User: The target is a PqqD family protein from an unclassified Anderseniella, and the binder is a nanobody. How does the starting design sit?

Target: MSQQNIKSDSILIRTSQLPAAELGPDDTVLLDAERGVYYGLEGPARQIWEKLGEETTLDDICNSLIKEYDVERAQCESDTRAFLGELIENGLVKVR

Starting nanobody: QVQLQESGGGLVQAGGSLRLSCAASGRTSSLFIIGWFRQAPGKEREFVTAIRWSSGSTNYADSVKGRFTISRDNAKNTAYLQMNSLKPEDTAVYYCAGIERNPNRRLLIFEYWGQGTQVTVSS

Folding the sequences together gives this model.
Amino acid sequence: MSQQNIKSDSILIRTSQLPAAELGPDDTVLLDAERGVYYGLEGPARQIWEKLGEETTLDDICNSLIKEYDVERAQCESDTRAFLGELIENGLVKVR
Amino acid sequence: QVQLQESGGGLVQAGGSLRLSCAASGRTSSLFIIGWFRQAPGKEREFVTAIRWSSGSTNYADSVKGRFTISRDNAKNTAYLQMNSLKPEDTAVYYCAGIERNPNRRLLIFEYWGQGTQVTVSS
Repeated sequence: MSQQNIKSDSILIRTSQLPAAELGPDDTVLLDAERGVYYGLEGPARQIWEKLGEETTLDDICNSLIKEYDVERAQCESDTRAFLGELIENGLVKVR
Repeated sequence: QVQLQESGGGLVQAGGSLRLSCAASGRTSSLFIIGWFRQAPGKEREFVTAIRWSSGSTNYADSVKGRFTISRDNAKNTAYLQMNSLKPEDTAVYYCAGIERNPNRRLLIFEYWGQGTQVTVSS
């Protein structure tokens, strides 16, 4: 799914719960045993992943991120949409 | 592409030390993170430690903190895992793994893996 298909109010959630280990402050390694793949998450990506533990939207994710990071809303939406697209492409997140 | 080669595994008594090496070759300029994973018989592969190549920042699994140290030598494109105060539960095949920074991807993927080196800790 391309990043252009994610609307600001699309409902997003993780497709599965993955075992995780911390690489250090704000870093996470996810073990996807089904695909035999290991993923790293750092900084804002980890925060996005945590919010996806419950149904959420691009809007809600960006509202949370701009409170913690000095980033313009448009840039936050663009970067977050791109990352969500990667998560969906890898089967880690679904759109409802 | 990046190729990773582990070395330094072997048999060691509990309480002893061992040093593993992970030599990187190929397109190492894109190398971003080198990590160590291990797999004991009948268990799933687990994270041990990682180092960010440029900054030298390190991370450790709780089970090895204070006993294991990761380091790197940028000139030799090699990461090292110093394992001290070894315990029988550290017995495993140890794998070196790498993340390449890809400007077309934002998700970090441990894409490159070595063949593994056996570490056996006897009591």

Expert: It sits mainly through CDR3. With each chain numbered sequentially, binder Leu107 lies among target Tyr39, Phe83, Glu86, Leu87, Asn90 and Leu92, while binder Leu108 pairs its backbone with target Gly40. Binder Phe37 and Phe110 meet target Tyr38. Binder Arg52 forms salt bridges with target Asp27 and Glu42, and binder Arg101 also reaches the latter. Every structure and effect on binding here is a model's prediction, not a measurement.

User: Trial 1 makes R52K, R106M and F110Y. What happens?

Expert: Beforehand, Arg52 pairs with target Asp27 and Glu42, Arg106 touches target Phe83 and bonds through its backbone to Glu86, and Phe110 rests on target Tyr38. The combination is predicted to be advantageous and becomes the incumbent, the best design so far and the basis for the next trial. Lys52 keeps only the Glu42 bridge, Met106 adds contact with target Pro44 and Ala45, and Tyr110 gains a backbone hydrogen bond with Tyr38. No single mutation can take the credit.

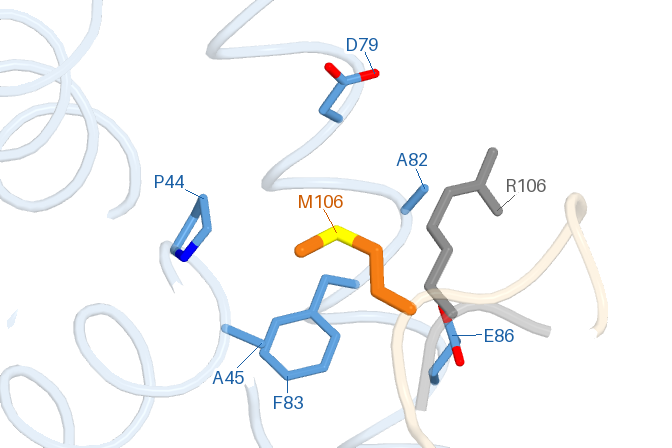
R106M is shown near target Pro44, Ala45 and Phe83, with the old side chain gray, the new one orange and target residues blue. Each close-up shows one of several predicted models, with close polar atoms joined by dashes; the text follows the consensus of the predictions, so the two can differ.

User: What about F32L, R105F and L107D in trial 2?

Expert: Phe32 touches target Glu42, Arg105 forms a salt bridge with target Glu86, and Leu107 occupies the target pocket around Tyr39, Phe83 and Leu87. These mutations are predicted to be severely damaging. No reliable placement emerges, though putting a carboxylate into a largely hydrophobic pocket is a plausible cause.

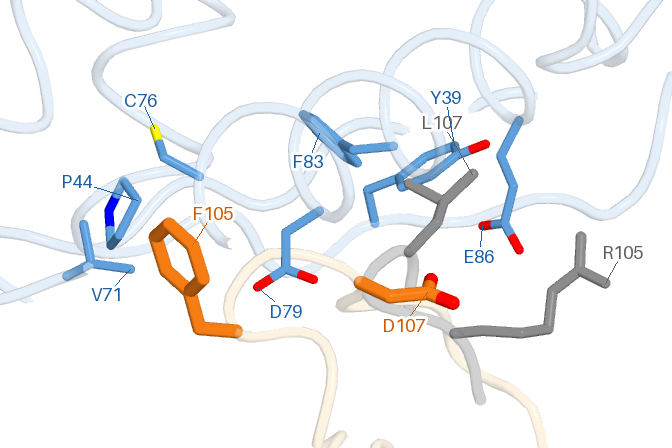
L107D and R105F appear with target Tyr39, Phe83 and Glu86.

User: Trial 3 is R105K alone. How does it fare?

Expert: Arg105 lies against target Glu86 and pairs with its charge. Lysine is predicted to be damaging. It still touches Glu86 but loses the salt bridge, suggesting that arginine's reach and broad guanidinium group matter beyond its positive charge.

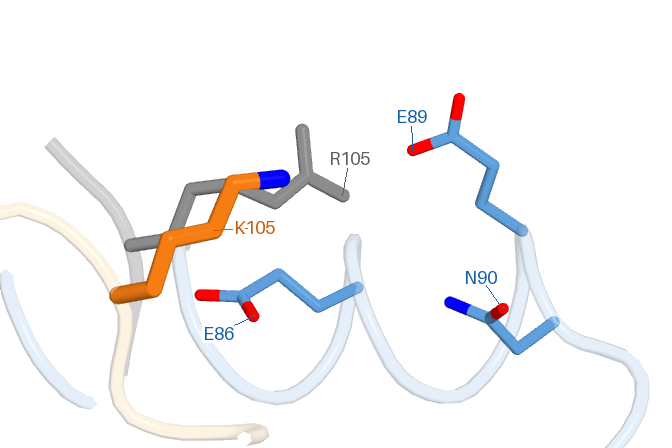
R105K is shown beside target Glu86, Glu89 and Asn90.

User: And R105N in trial 4?

Expert: This replaces the same partner of target Glu86, and it too is predicted to be damaging. The binder's position becomes uncertain, but a short, neutral amide probably makes a poor substitute beside that acid.

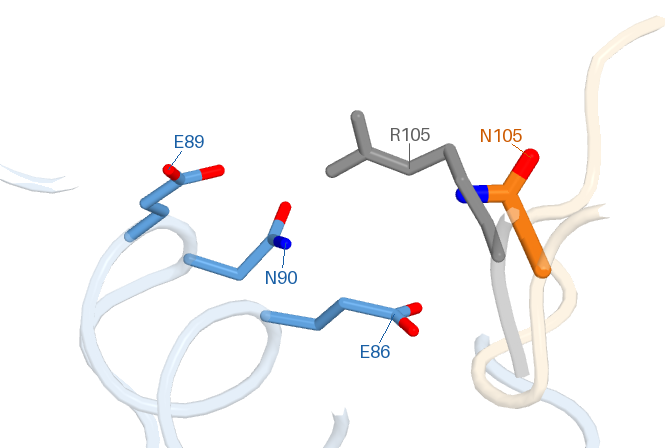
R105N is drawn with target Glu86, Glu89 and Asn90.

User: Trial 5 pairs L108I with Y110L. What follows?

Expert: Leu108 touches target Gly40 and Glu42, Tyr110 touches target Tyr38, and both hydrogen-bond to the target's backbone. The pair is predicted to be damaging. The backbone bonds survive, but both positions lose their packing, the binder shifts, and its Lys52 loses the bridge to Glu42. Backbone pairing seems to need well-fitting side chains alongside it.

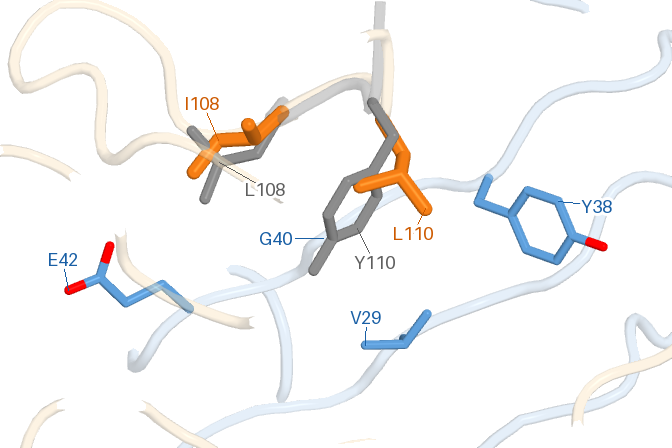
L108I and Y110L appear with target Tyr38, Gly40 and Glu42.

User: What do R105K, L107P and Y110V do in trial 6?

Expert: The original residues engage target Glu86, the Phe83 pocket and Tyr38, respectively. The prediction is that this set is damaging. The binder shifts, Pro107 lies against target Glu42 and Ala45 instead, Val110 has no lasting contact, and Lys105 lacks the salt bridge. Proline may distort the loop, though its effect cannot be separated from the others.

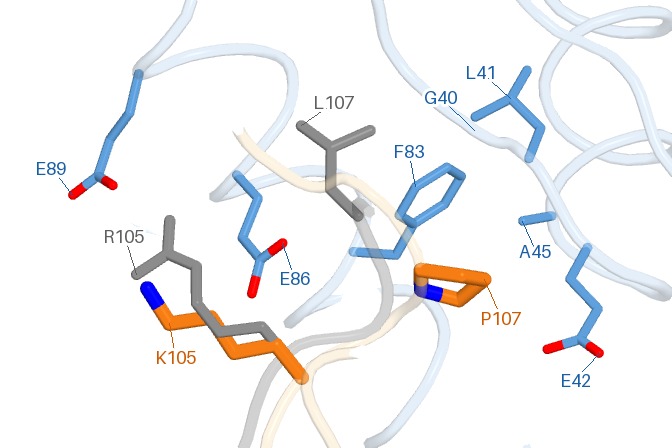
L107P and R105K are shown with target Glu42, Ala45, Phe83 and Glu86.

User: Trial 7 combines N59E, R105K and L108Y. What is the result?

Expert: Asn59 touches target Leu23 and hydrogen-bonds to Asp27, Arg105 pairs with target Glu86, and Leu108 lies along target Gly40 and Glu42. Together the mutations are predicted to be damaging, and they leave no dependable arrangement to inspect. Glutamate might be repelled by Asp27, and R105K is already unfavorable alone.

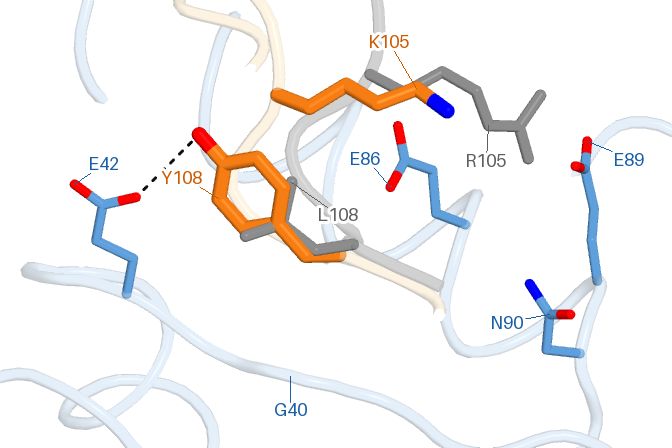
L108Y and R105K are drawn with target Gly40, Glu42 and Glu86.

User: How about S57N and M106G in trial 8?

Expert: Ser57 has no consistent partner. Met106 touches target Pro44, Ala45 and Phe83, with a backbone bond to Glu86. This pair is predicted to be strongly advantageous, and both mutations join the incumbent. Asn57 reaches target Leu23 and Gly24, while Gly106 keeps only the backbone bond. Elsewhere, binder Phe32 gains target Asp27 and binder Ile33 gains target Leu23 and Val29, as some framework contacts lapse. Glycine's flexibility may let the nanobody settle differently, although Asn57 could also contribute.

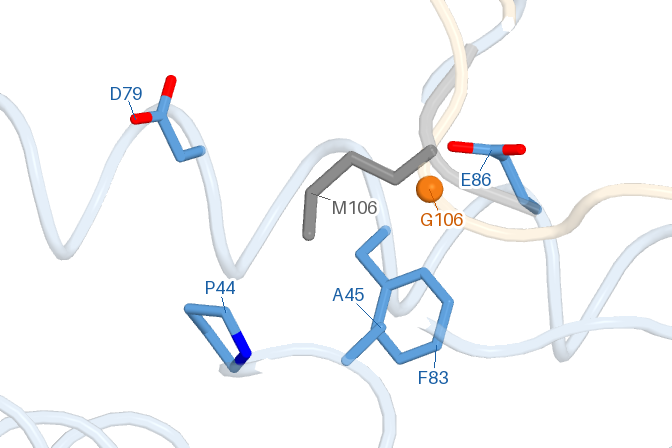
M106G is shown near target Pro44, Ala45, Phe83 and Glu86.

User: Trial 9 makes G106V. What does that do?

Expert: Gly106 contacts the target only through its backbone bond to Glu86. Valine is predicted to be highly damaging. It keeps that bond and adds contact with target Phe83, yet binder Phe32, Ile33 and Leu107 lose target Asp27, Val29 and Leu92, respectively. A branched side chain probably restricts the loop, so a local gain costs fit elsewhere.

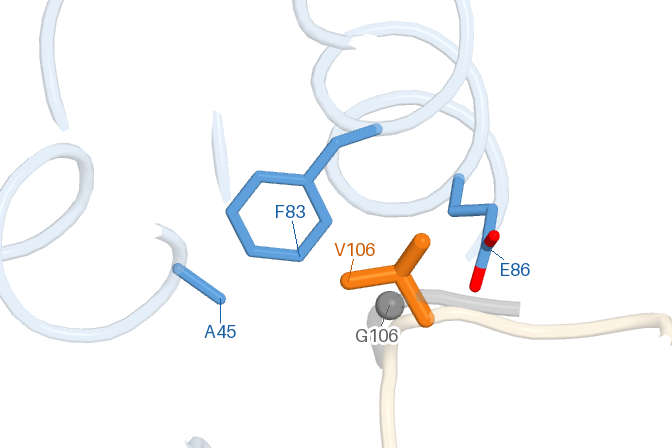
G106V appears beside target Ala45, Phe83 and Glu86.

User: What of I51W, R101P and G106Y in trial 10?

Expert: Ile51 grazes target Leu23, Arg101 forms a salt bridge with target Glu42, and Gly106 bonds to target Glu86. The trio is predicted to be severely damaging. Neither Trp51 nor Pro101 holds a contact, and Tyr106 meets target Asp79 and Phe83 without the backbone bond. The binder also shifts, so lost charge pairing and a reshaped CDR3 are both plausible causes.

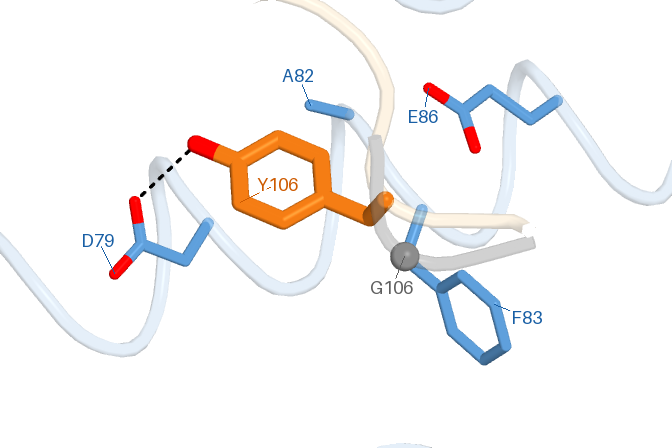
G106Y is drawn with target Asp79, Phe83 and Glu86.

User: Trial 11 brings N59Y and R105K. How does it compare?

Expert: Asn59 now touches target Ala21 and Glu22, bonding to the latter's backbone, while Arg105 pairs with target Glu86. Replacing both is predicted to be very damaging. The complex is too uncertain to read, but tyrosine may be too bulky for asparagine's spot, compounding the cost of lysine.

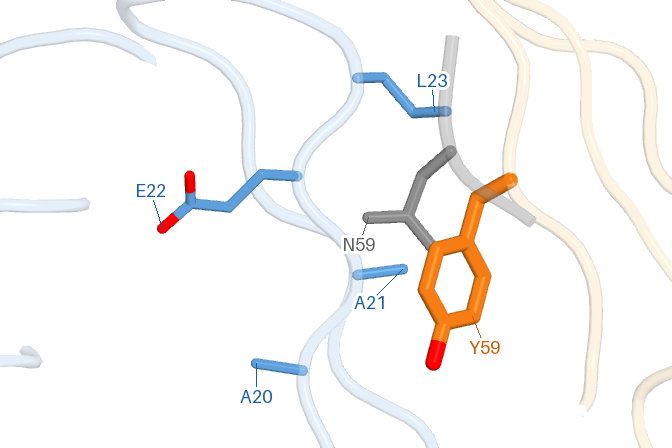
N59Y is shown with target Ala21, Glu22 and Leu23.

User: And trial 12, with R101Y and L107I?

Expert: Arg101 pairs with target Glu42, and Leu107 fills the target pocket out to Asn90 and Leu92. A strongly damaging effect is predicted, with no trustworthy placement. Losing the positive charge, changing the shape of the pocket residue, or both could be responsible.

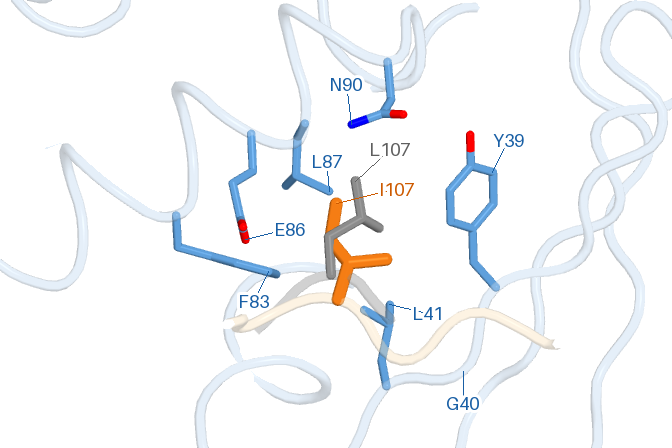
L107I appears with target Tyr39, Phe83, Leu87 and Asn90.

User: What happens with N59G and L107V in trial 13?

Expert: Asn59 bonds to the backbone of target Glu22, and Leu107 spans the pocket. These mutations are predicted to be highly damaging. Gly59 only brushes the target, and Val107 keeps much of the pocket but loses target Asn90 and Leu92. Both replacements seem too small for their sites.

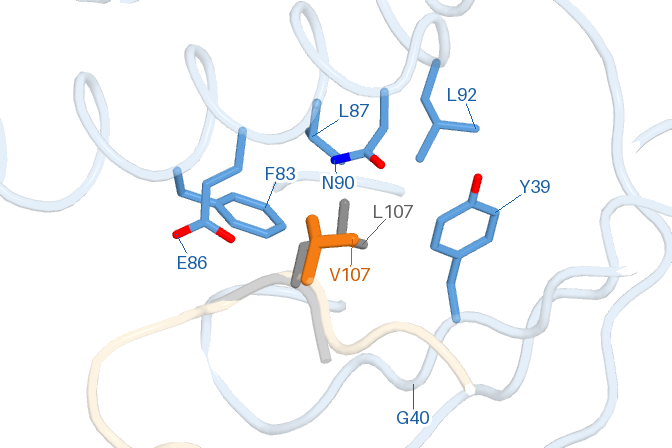
L107V is drawn with target Tyr39, Phe83, Asn90 and Leu92.

User: Trial 14 is Y110F, a return to the starting residue. What is predicted?

Expert: Tyr110 rests against target Val29 and Tyr38 and pairs with the latter's backbone. Phenylalanine is predicted to be advantageous and enters the incumbent. It retains all those contacts, so the backbone bond does not require tyrosine, while binder Ile33 loses Val29. The contacts do not explain the gain, though a ring without a hydroxyl may be easier to bury.

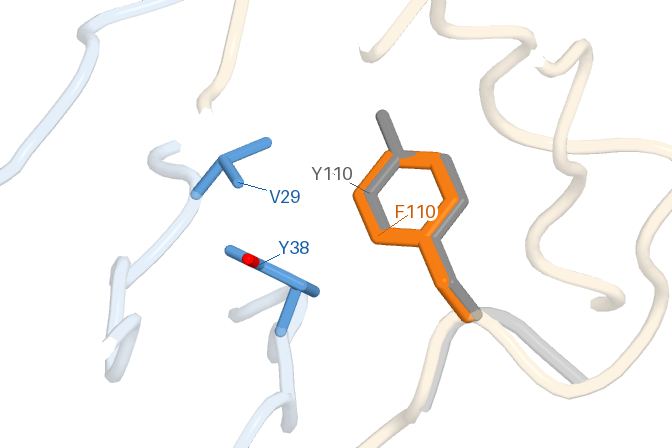
Y110F is shown beside target Val29 and Tyr38.

User: How does F32W fare in trial 15?

Expert: Phe32, in CDR1, lies against target Asp27 and Glu42. Tryptophan is predicted to be tolerated, with essentially no change, so the incumbent keeps phenylalanine. The larger ring also reaches target Gly40 and Leu41, but binder Leu108 loses its packing against Gly40. The gain and loss may cancel.

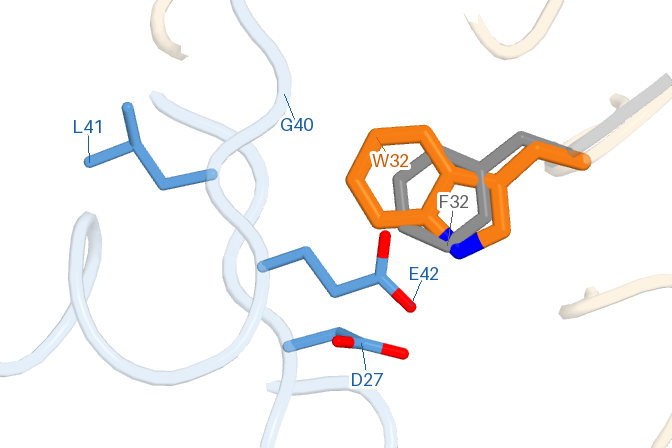
F32W appears with target Asp27, Gly40, Leu41 and Glu42.

User: What about T58V in trial 16?

Expert: Thr58, in CDR2, only skims target Glu22 and Leu23. The swap is predicted to be neutral and is not carried forward. Valine is just as peripheral, which probably explains why it matters so little.

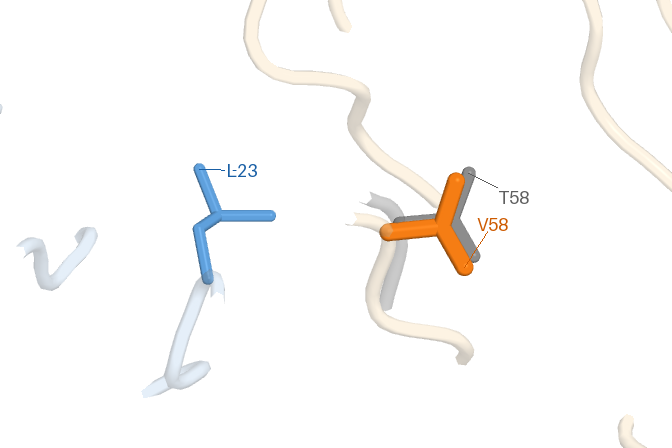
T58V is drawn near target Leu23.

User: Trial 17 makes I33V and L107I. What comes of it?

Expert: Ile33 touches target Leu23, and Leu107 sits in its pocket. The pair is predicted to be severely damaging. Val33 keeps its contact, but Ile107 loses target Asn90 and Leu92, and binder Ala50 loses Leu23. Valine at 107 loses the same pocket residues, suggesting that branching next to the backbone fits poorly, although I33V may share the blame.

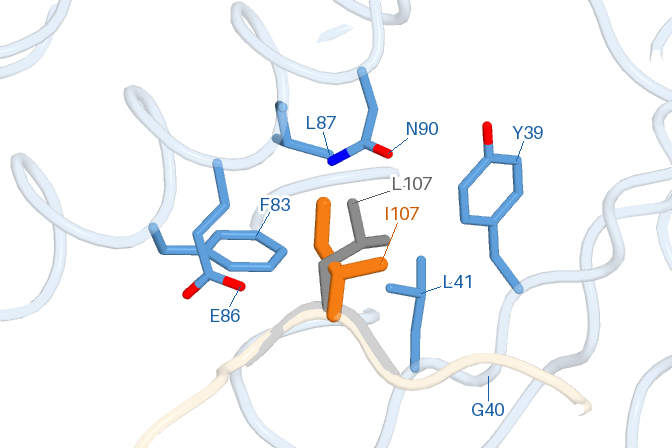
L107I is shown among target Tyr39, Phe83, Leu87 and Asn90.

User: And F32N, R105K and L107F in trial 18?

Expert: Phe32 touches target Asp27 and Glu42, Arg105 leans on target Glu86, and Leu107 fills the pocket while bonding to Glu86 through its backbone. This set is predicted to be strongly damaging. Asn32 hydrogen-bonds to Glu42, Lys105 still touches Glu86 and Phe107 occupies the pocket, but binder positions 106 and 107 both lose their backbone bonds to Glu86. The larger ring may push the loop out of alignment.

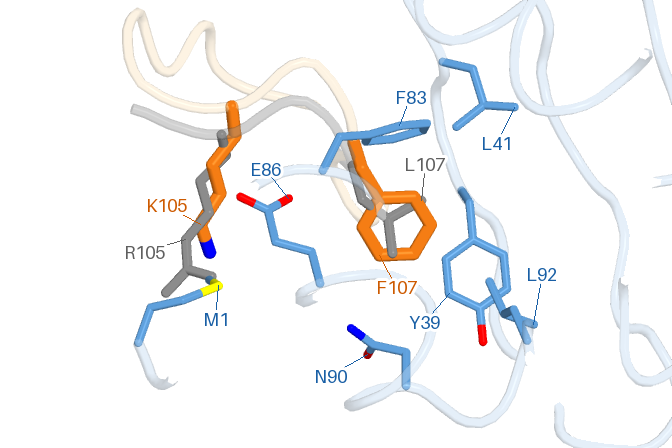
L107F and R105K appear with target Tyr39, Leu41, Phe83 and Glu86.

User: Which design is best overall?

Expert: The incumbent from trial 14 is best, and it is predicted to bind far better than the start. It carries R52K, S57N and R106G, with position 110 back at phenylalanine.

Final nanobody: QVQLQESGGGLVQAGGSLRLSCAASGRTSSLFIIGWFRQAPGKEREFVTAIKWSSGNTNYADSVKGRFTISRDNAKNTAYLQMNSLKPEDTAVYYCAGIERNPNRGLLIFEYWGQGTQVTVSS

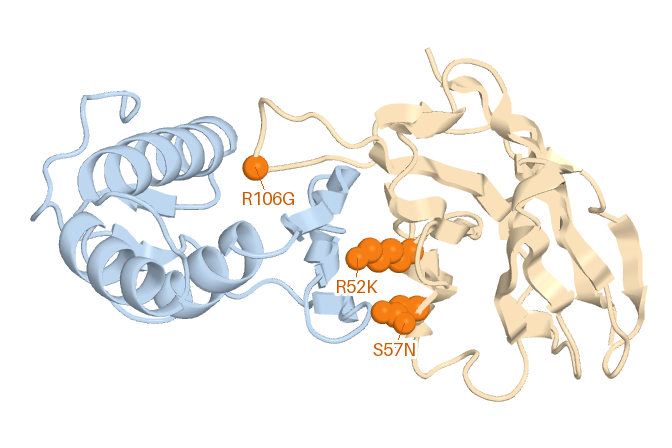
The whole final complex is shown with the target pale blue, the binder pale orange and the side chains that differ from the start as orange spheres.

User: What does this target want from a binder?

Expert: The predictions favor a CDR3 that pairs with the target strand at Tyr38 and Gly40 and bonds through its backbone to Glu86 on the target helix. Binder Leu107 fills the hydrophobic pocket between them. Every trial replacing it fares worse, although each includes other mutations. Around it, the binder does best with flexible glycine at 106, arginine at 105, leucine at 108 and phenylalanine at 110. Arginine outperforms lysine and asparagine at 105, but its salt bridge is absent from the final model and may not be the whole reason.

Further out, the favored design meets target Asp27 and Glu42 with positive Lys52 and Arg101 and an aromatic ring at 32. It surrounds target Leu23 with Ile33, Ala50 and Asn57, and its Asn59 bonds to the backbone of target Glu22. Most of these preferences rest on contacts or combined mutations, so they are less certain.

The predictions argue against valine at 106 and, more tentatively, against bulky residues there, proline at 101 or 107, and any change in the size, branching or charge of Leu107. They favor preserving the fit of the whole loop over adding a local contact.